The target was a GntR-family transcriptional regulator from Burkholderia; the sequence used may represent a single domain of the protein.

Target sequence: MQAHIETMVGRASESRAPRLAQDWRPDFARIRGHVARAIADQIEEAIRAGVFRPGDRLPSQQAIADSLGFHPNTVHAAFREVARRGLIKGFAGRGTLVLDHSLS

Starting binder, a nanobody (VHH): QVQLQESGGGLVQAGGSLRLSCTTSGFTSGIKIMSWFRQAPGEEREFVGAIIVKTGLTDYADSVKGRFTISRDNAKNTFYLQMNSLKTEDTAVYYCAASVYDPRLGEDLKEYWGQGTQVTVSS

Modelled complex:
């Protein structure tokens, strides 16, 4: 068990430690070229990895834009793309929530 | 015309310090992210660290965290990479790269690269 655990930690986390959902933000070092697509892909990655679970709230678009220095329209396009993928939905007064993506 | 010029590379003993500079010119839209990369012979280019210019948020590769620091001068045209506690595995050509919005591509980032500066850490 110890060797297996060390191997998994060594492979999975040397450059990418998971974050708590409330502390998560896009990794700006991996944003190149198509910014909105890169942000959208990272949101999906976080959902798939279990950082955000169904019913969890994403950071607001404004918080992401402010922390990274991107224009709010860029972050909005990223959220629209993740919503197009069926993974999130905006709810007035409740922010953007992760959907149950296990349904077919 | 945009330009990036690295300087400050050289030979240094292990445990020593070195400060690299990246001088920028010609960026009318402003730089959003300034990044440092390195490449040792026969290896792929490796991320070292980056700064979001507007907010000052930094991030670093685990291999250099706690030893390397990115900063910017008061005139805001020069970025620095302070490298402390240098190790022989830090030997590489170091590049700065600037990411700016390209208005012809909407909100996509366009990257501009410097020519690189050699850092050699001897034991």
């Amino acid at each position: 068990m110890q060797a297996h655990i060390e191997t998994m930690v060594g492979r999975a986390s040397e450059s990418r430690a998971p974050r708590l959902a409330q502390d998560w933000r896009p990794d700006f070092a991996r944003i190149r070229g198509h910014v909105a697509r890169a942000i959208a892909d990272q949101i999906e990655e976080a959902i798939r990895a279990g950082v955000f679970r169904p019913g969890d709230r994403l950071p607001s678009q404004q918080a992401i834009a402010d922390s990274l220095g991107f224009h709010p329209n860029t972050v909005h396009a990223a959220f629209r793309e993740v919503a197009r993928r069926g993974l999130i939905k905006g709810f007035a007064g409740r922010g953007t929530l992760v959907l149950d993506h296990s349904l077919s | 015309q945009v330009q990036l010029q690295e300087s400050g590379g050289g030979l240094v003993q292990a445990g020593g310090s070195l400060r690299l500079s990246c001088t920028t010119s010609g960026f009318t839209s402003g730089i959003k992210i300034m990044s440092w990369f390195r490449q040792a012979p026969g290896e792929e280019r490796e991320f070292v660290g980056a700064i979001i210019v507007k907010t000052g948020l930094t991030d670093y590769a685990d291999s250099v965290k706690g030893r390397f620091t990115i900063s910017r001068d008061n005139a805001k045209n020069t970025f620095y990479l302070q490298m402390n506690s240098l190790k022989t595995e830090d030997t590489a050509v170091y590049y700065c790269a600037a990411s700016v919005y390209d208005p012809r591509l909407g909100e996509d980032l366009k990257e501009y690269w410097g020519q690189g500066t050699q850092v050699t850490v001897s034991s």

The site comprised two stretches of helix and loop on the target, Arg25 to Val35 and Asp66 to Thr74, which presented hydrophobic side chains alongside charged and polar groups. The nanobody approached it with all three complementarity-determining regions (CDRs) and part of its framework. Residues are numbered sequentially along each chain, not by an antibody scheme, and belong to the binder unless assigned to the target.

All structures and effects on binding were computed, and are presumably reasonable estimates rather than measurements. In each round, one substitution was made in the best design so far, termed the incumbent, and the variant was compared with it.

## Round 1: Ile52Phe

With Ile52Phe in CDR2, the complex was predicted to form less readily. Ile52 had rested against target Phe28 and Leu68, whereas the variant could not be placed reliably. A rigid aromatic ring may have fitted poorly between these hydrophobic residues. The starting design remained the incumbent.

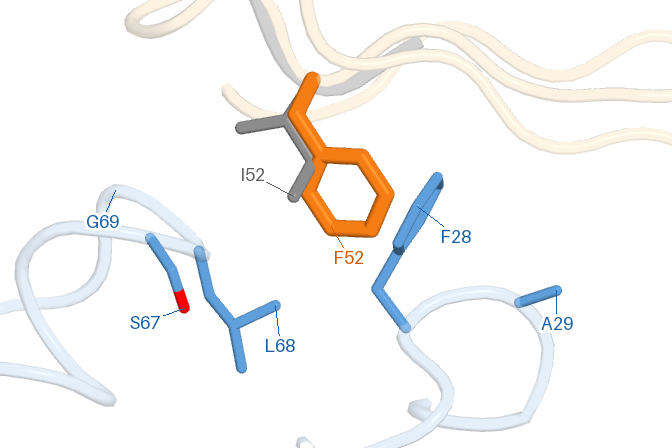
Ile52Phe laid onto the earlier pose near target Phe28, Ser67 and Leu68, with the old side chain gray, the new one orange and target residues blue. Only one of the repeated predictions is pictured each time, with dashes for its possible hydrogen bonds; only those that persist from model to model count as bonds in the text.

## Round 2: Asp108Tyr

Asp108Tyr in CDR3 stabilized the modelled complex. Asp108 had lain against target Gly33 and His34, hydrogen bonding to the latter. Tyrosine lost that bond but touched both residues, and its ring may have covered the loop better. Elsewhere, Glu107 gained a main-chain hydrogen bond with target Val35, and framework Phe37 lost contact with target Arg32. The substitution was carried forward.

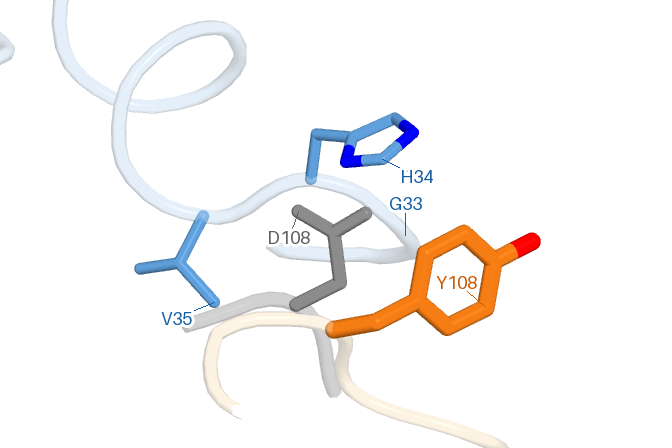
Asp108Tyr beside target Gly33, His34 and Val35.

## Round 3: Leu109Ile

Leu109Ile in CDR3 was of interest because it severely impaired predicted binding. Leu109 had nestled against target Ile31, Val35 and Phe70 while its backbone hydrogen bonded to that of target Gly33. The variant had no dependable pose and was discarded. Because the two side chains are isomers, the position of the branch probably mattered more than size.

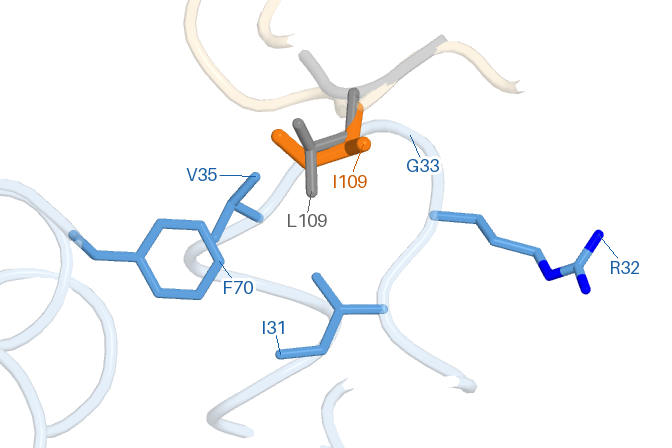
Leu109Ile superimposed on the earlier pose, with target Ile31, Gly33, Val35 and Phe70.

## Round 4: Ile52Phe

When Ile52Phe was repeated in the incumbent carrying Tyr108, the complex was expected to form far less readily. Ile52 had still contacted target Phe28 and Leu68, and phenylalanine again left the binding geometry uncertain. The change in CDR3 had apparently made this CDR2 position no more tolerant of a ring, and Ile52 was retained.

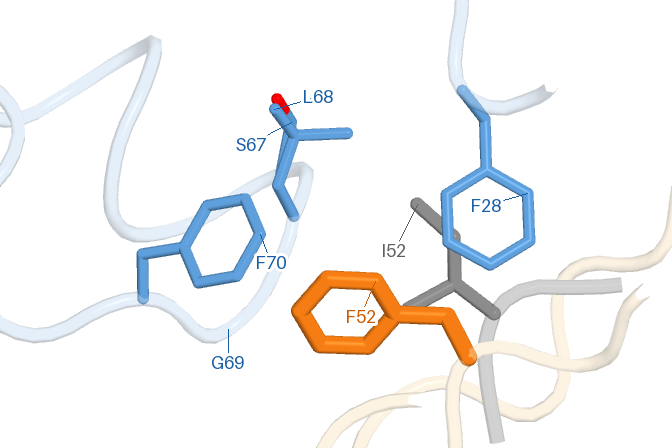
Ile52Phe near target Phe28, Leu68 and Phe70.

## Round 5: Leu109Ser

Leu109Ser greatly destabilized the computed complex. No trustworthy arrangement emerged, but a small, polar serine was unlikely to replace leucine against target Ile31, Val35 and Phe70. Together with the isoleucine variant, this suggested that the patch required both hydrophobic bulk and a particular shape. The incumbent stood.

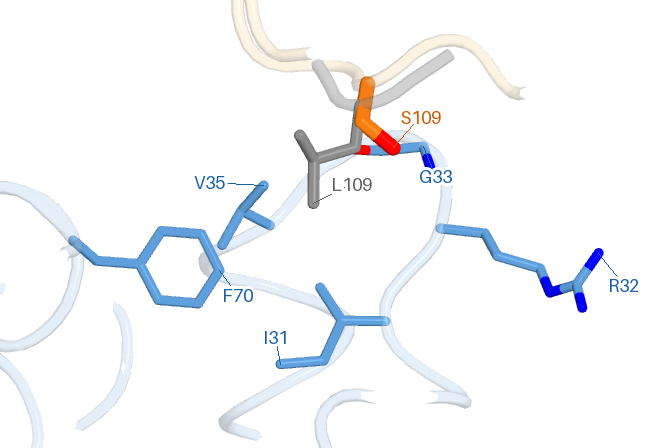
Leu109Ser overlaid on the earlier pose, with target Ile31, Val35 and Phe70.

## Round 6: Ser99Lys

Ser99Lys in CDR3 was notable for a large improvement in predicted binding. Ser99 had made no consistent contact, whereas lysine hydrogen bonded to the backbone of target Ala29 and Ile31. Its long side chain could deliver an ammonium group to carbonyl oxygens presumably beyond the reach of serine, a benefit that appeared to outweigh the nearby positive charge of target Arg32. The variant became the incumbent.

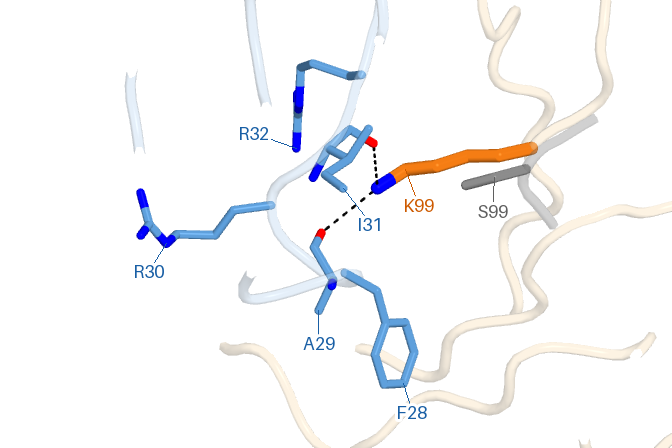
Ser99Lys beside target Ala29, Ile31 and Arg32.

## Round 7: Ile33Leu

After Ile33Leu in CDR1, the complex was predicted to assemble less readily. Leucine preserved the contact with target Phe28 and added target Ala29, while Lys99 newly leaned on target Ile31 and Leu109 on target Phe28. However, Ala50, Leu57 and Asp59 all lost contact with target Phe28. Loosening CDR2 around that ring may have cost more than the new contacts returned, and Ile33 was kept.

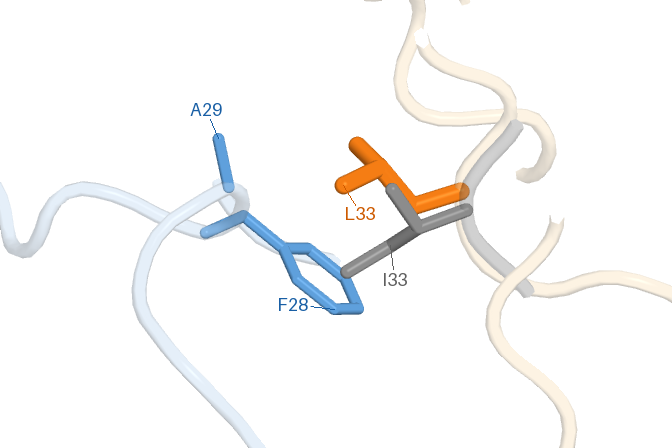
Ile33Leu with target Phe28 and Ala29.

## Round 8: Leu57Phe

Leu57Phe in CDR2 lowered the predicted stability of the complex. Both side chains lay against target Phe28, so the contacts did not explain the difference. Pairing one aromatic ring with another brought no evident advantage, and the substitution was dropped.

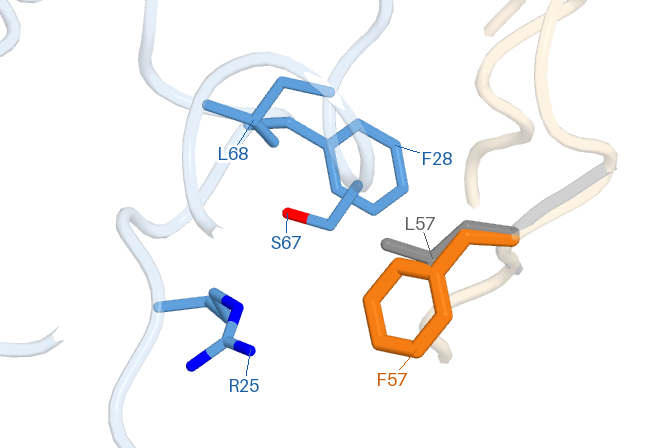
Leu57Phe near target Arg25, Phe28, Ser67 and Leu68.

## Round 9: Lys32Ser

Lys32Ser in CDR1 merited attention because it weakened computed binding. In the incumbent, Lys32 hydrogen bonded to the backbone of target Gly69 and rested on target Phe70. Serine made no lasting contact, probably because it was too short to span the gap. Lysine was retained.

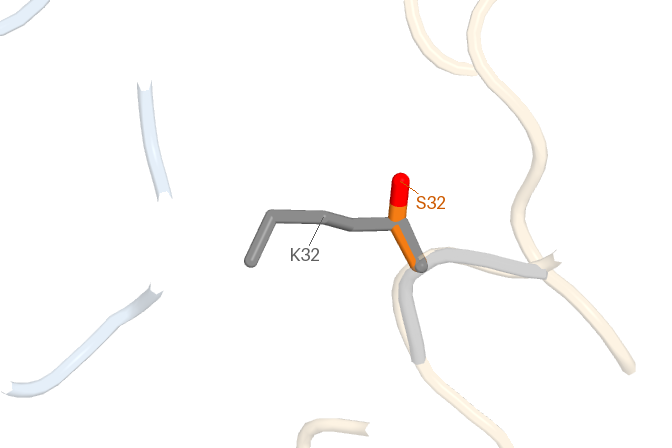
Lys32Ser, with the old binder laid onto the new pose and no target residue close enough to draw.

## Round 10: Lys54Gln

With Lys54Gln in CDR2, the complex was expected to form about as readily as before. Lys54 had sat against target Gly69, which glutamine only grazed. Neither that contact nor the positive charge seemed to contribute much, and the incumbent was unchanged.

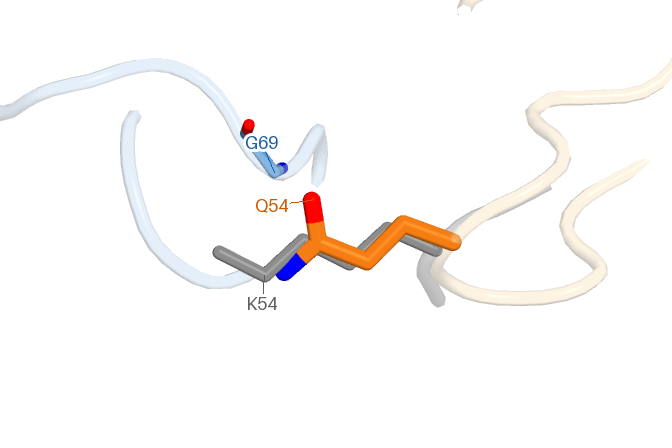
Lys54Gln beside target Gly69.

## Round 11: Leu105Val

Leu105Val in CDR3 left the modelled stability of the complex essentially unchanged. Neither residue engaged the target persistently, so shortening the side chain presumably removed nothing from the interface. The substitution was not adopted.

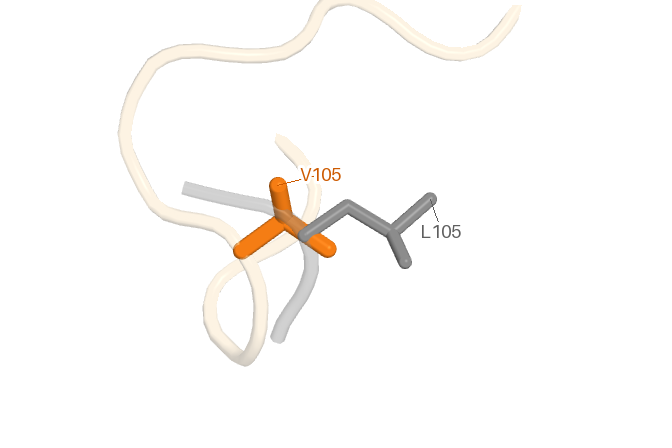
Leu105Val, with no target residue near enough to be shown.

## Round 12: Tyr101Trp

Tyr101Trp in CDR3 was informative in that it scarcely moved predicted binding. Tyr101 had only brushed target Val35, Phe70 and Thr74. The larger tryptophan settled against target Val35, and Lys99 no longer lay close to target Arg32, but these changes brought no apparent net benefit. Tyr101 stayed.

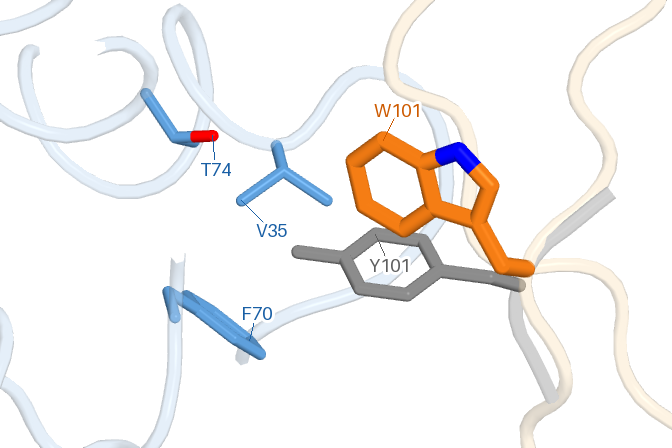
Tyr101Trp among target Val35, Phe70 and Thr74.

## Round 13: Ile33Arg

Following Ile33Arg, the complex was predicted to form much less readily. Ile33 had contacted target Phe28, and the variant could not be positioned with confidence. A long, charged side chain was probably ill suited to the close, nonpolar packing around this ring, where even leucine had been unfavorable. The variant was rejected.

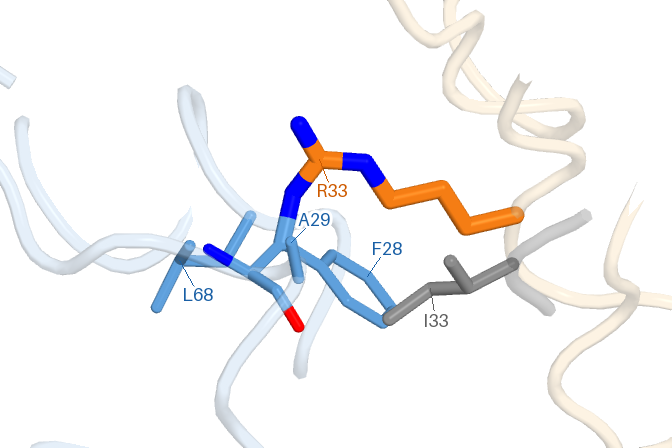
Ile33Arg near target Phe28, Ala29 and Leu68.

## Round 14: Ile52Met

Ile52Met increased the computed stability of the complex. Methionine maintained the contacts with target Phe28 and Leu68 and extended to target Phe70. Its flexible, unbranched chain may have followed a surface that rigid phenylalanine could not. Lys99 also ceased to lie near target Arg32, although the same change had accompanied Tyr101Trp without a gain. Met52 joined Lys99 and Tyr108 in the incumbent.

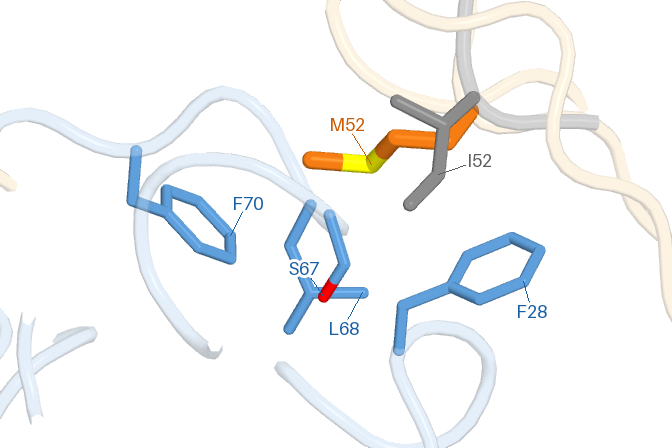
Ile52Met among target Phe28, Ser67, Leu68 and Phe70.

## Round 15: Lys99Arg

Lys99Arg was of note for leaving expected binding about the same. Arginine reproduced the hydrogen bonds to the backbone of target Ala29 and Ile31. It also touched target Arg32, bringing like charges together, while Thr55 lost its hydrogen bond to the backbone of target Ser67. Either long, cationic donor appeared to serve, and lysine was kept.

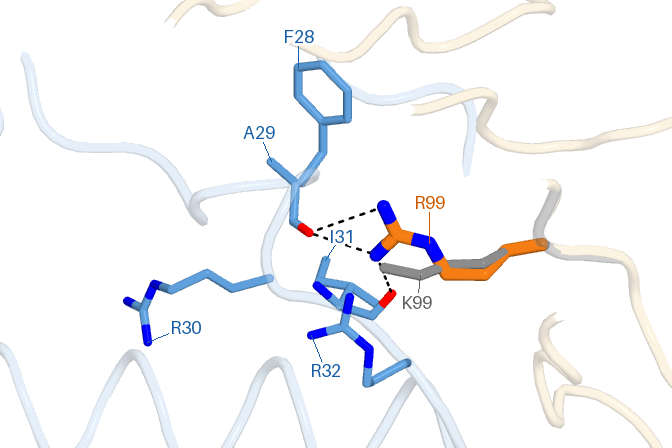
Lys99Arg near target Ala29, Ile31 and Arg32, with the old binder laid onto the new pose.

## Round 16: Lys99Trp

With Lys99Trp, the modelled complex formed far less readily. Tryptophan lay against target Arg32 but lacked the hydrogen bonds to target Ala29 and Ile31, and Leu57 lost contact with target Arg25. Lysine and arginine had made those bonds whereas serine and tryptophan had not, suggesting that backbone recognition, rather than bulk, was the important property. The incumbent was retained.

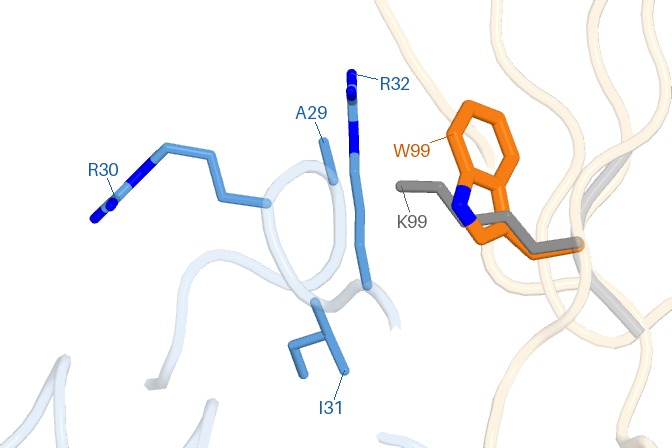
Lys99Trp beside target Ala29, Arg30, Ile31 and Arg32.

## Round 17: Thr55Asn

Thr55Asn in CDR2 was predicted to destabilize the complex. Thr55 had hydrogen bonded to the backbone of target Ser67 and contacted target Leu68. Asparagine merely skimmed these residues and target Gly69, and the binder shifted on the target. Since the hydrogen bond had disappeared without net penalty under Lys99Arg, the lost packing or the shift may have mattered more. Thr55 remained.

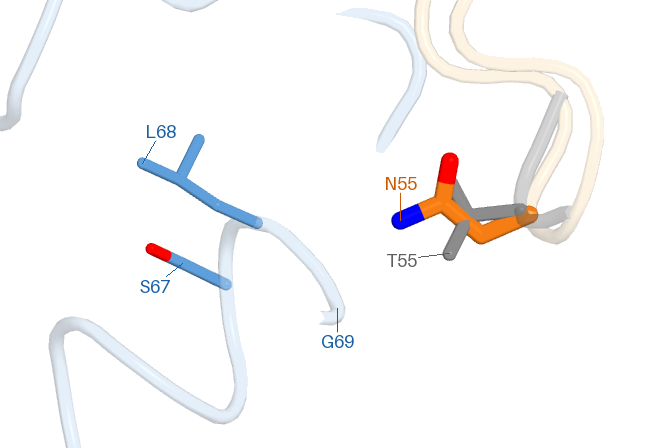
Thr55Asn near target Ser67, Leu68 and Gly69, with the old binder superimposed on the new pose.

## Round 18: Glu107Ile

Glu107Ile in CDR3 deserved mention because it impaired computed binding. The main-chain hydrogen bond with target Val35 survived, but the hydrogen bond and packing with target Thr74 did not, and Leu57 parted from target Arg25. The inability of a nonpolar side chain to accept a hydrogen bond plausibly accounted for the decline. The substitution was set aside.

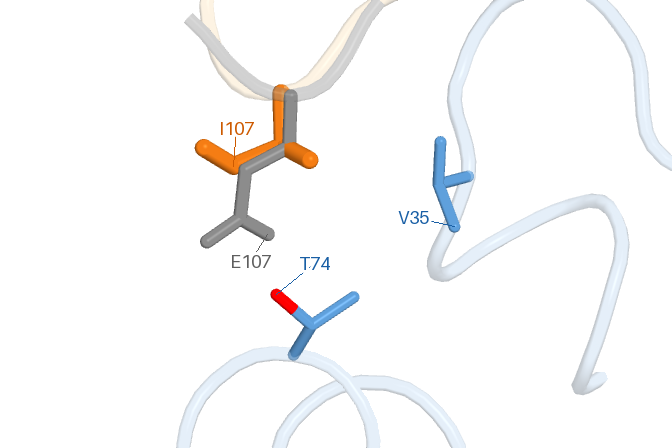
Glu107Ile with target Val35 and Thr74.

## Round 19: Tyr108Met

After Tyr108Met, the complex was expected to form less readily. Methionine touched target Gly33 and His34 just as tyrosine had, so the contacts alone offered no explanation. The preference for tyrosine over both aspartate and methionine was consistent with a flat ring suiting this loop. Tyr108 was kept.

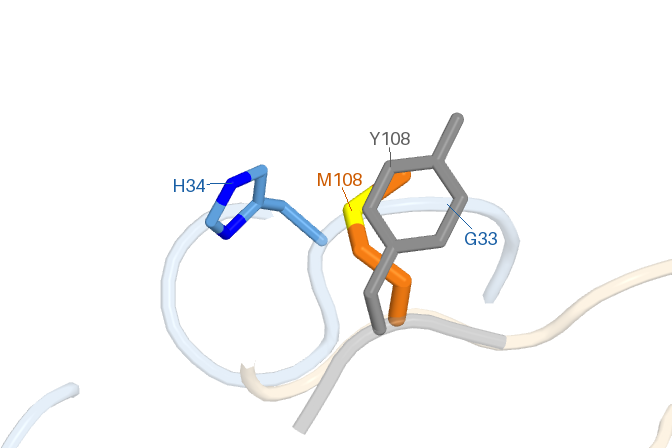
Tyr108Met beside target Gly33 and His34.

## Final design and preferences of the site

The best design carried Ile52Met, Ser99Lys and Asp108Tyr. It was predicted to bind far better than the starting nanobody, and its interface was modelled with confidence.

Final sequence: QVQLQESGGGLVQAGGSLRLSCTTSGFTSGIKIMSWFRQAPGEEREFVGAIMVKTGLTDYADSVKGRFTISRDNAKNTFYLQMNSLKTEDTAVYYCAAKVYDPRLGEYLKEYWGQGTQVTVSS

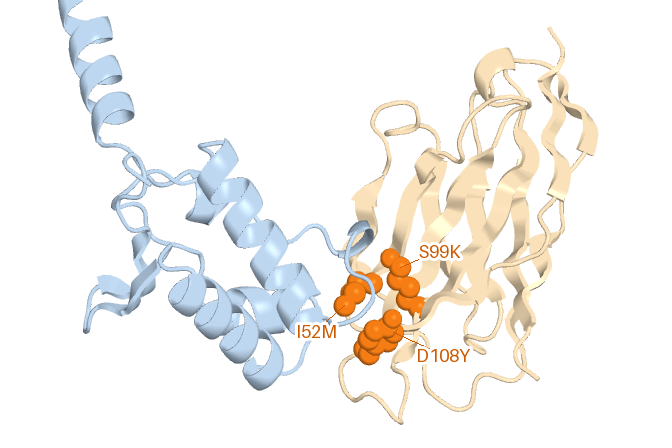
The whole final complex, with the target pale blue, the binder pale orange and the side chains that differ from the start as orange spheres.

The predictions favored closely fitted, nonaromatic hydrophobic side chains against the nonpolar part of the site. Ile33, Ala50, Met52 and Leu57 surrounded target Phe28, with Met52 also reaching target Leu68 and Phe70, while Leu109 covered target Ile31 and Val35. An aromatic residue was preferred at position 108, over target Gly33 and His34.

They also favored hydrogen bonds to the target backbone, most clearly from lysine or arginine at position 99 to target Ala29 and Ile31. The main chains of Leu109 and Glu107 paired with target Gly33 and Val35, respectively. Threonine suited position 55, beside target Ser67 and Leu68, and glutamate suited position 107, beside target Thr74. Lysine was preferable to serine at position 32, although it was not among the final contacts. Glu111 formed a salt bridge with target Arg32 but was never varied, and positions 54, 101 and 105 tolerated the substitutions tried.

The predictions argued against phenylalanine at 52 or 57, altered branching at 33 or 109, arginine at 33, serine at 109, and any residue at 99 unable to hydrogen bond to the target backbone.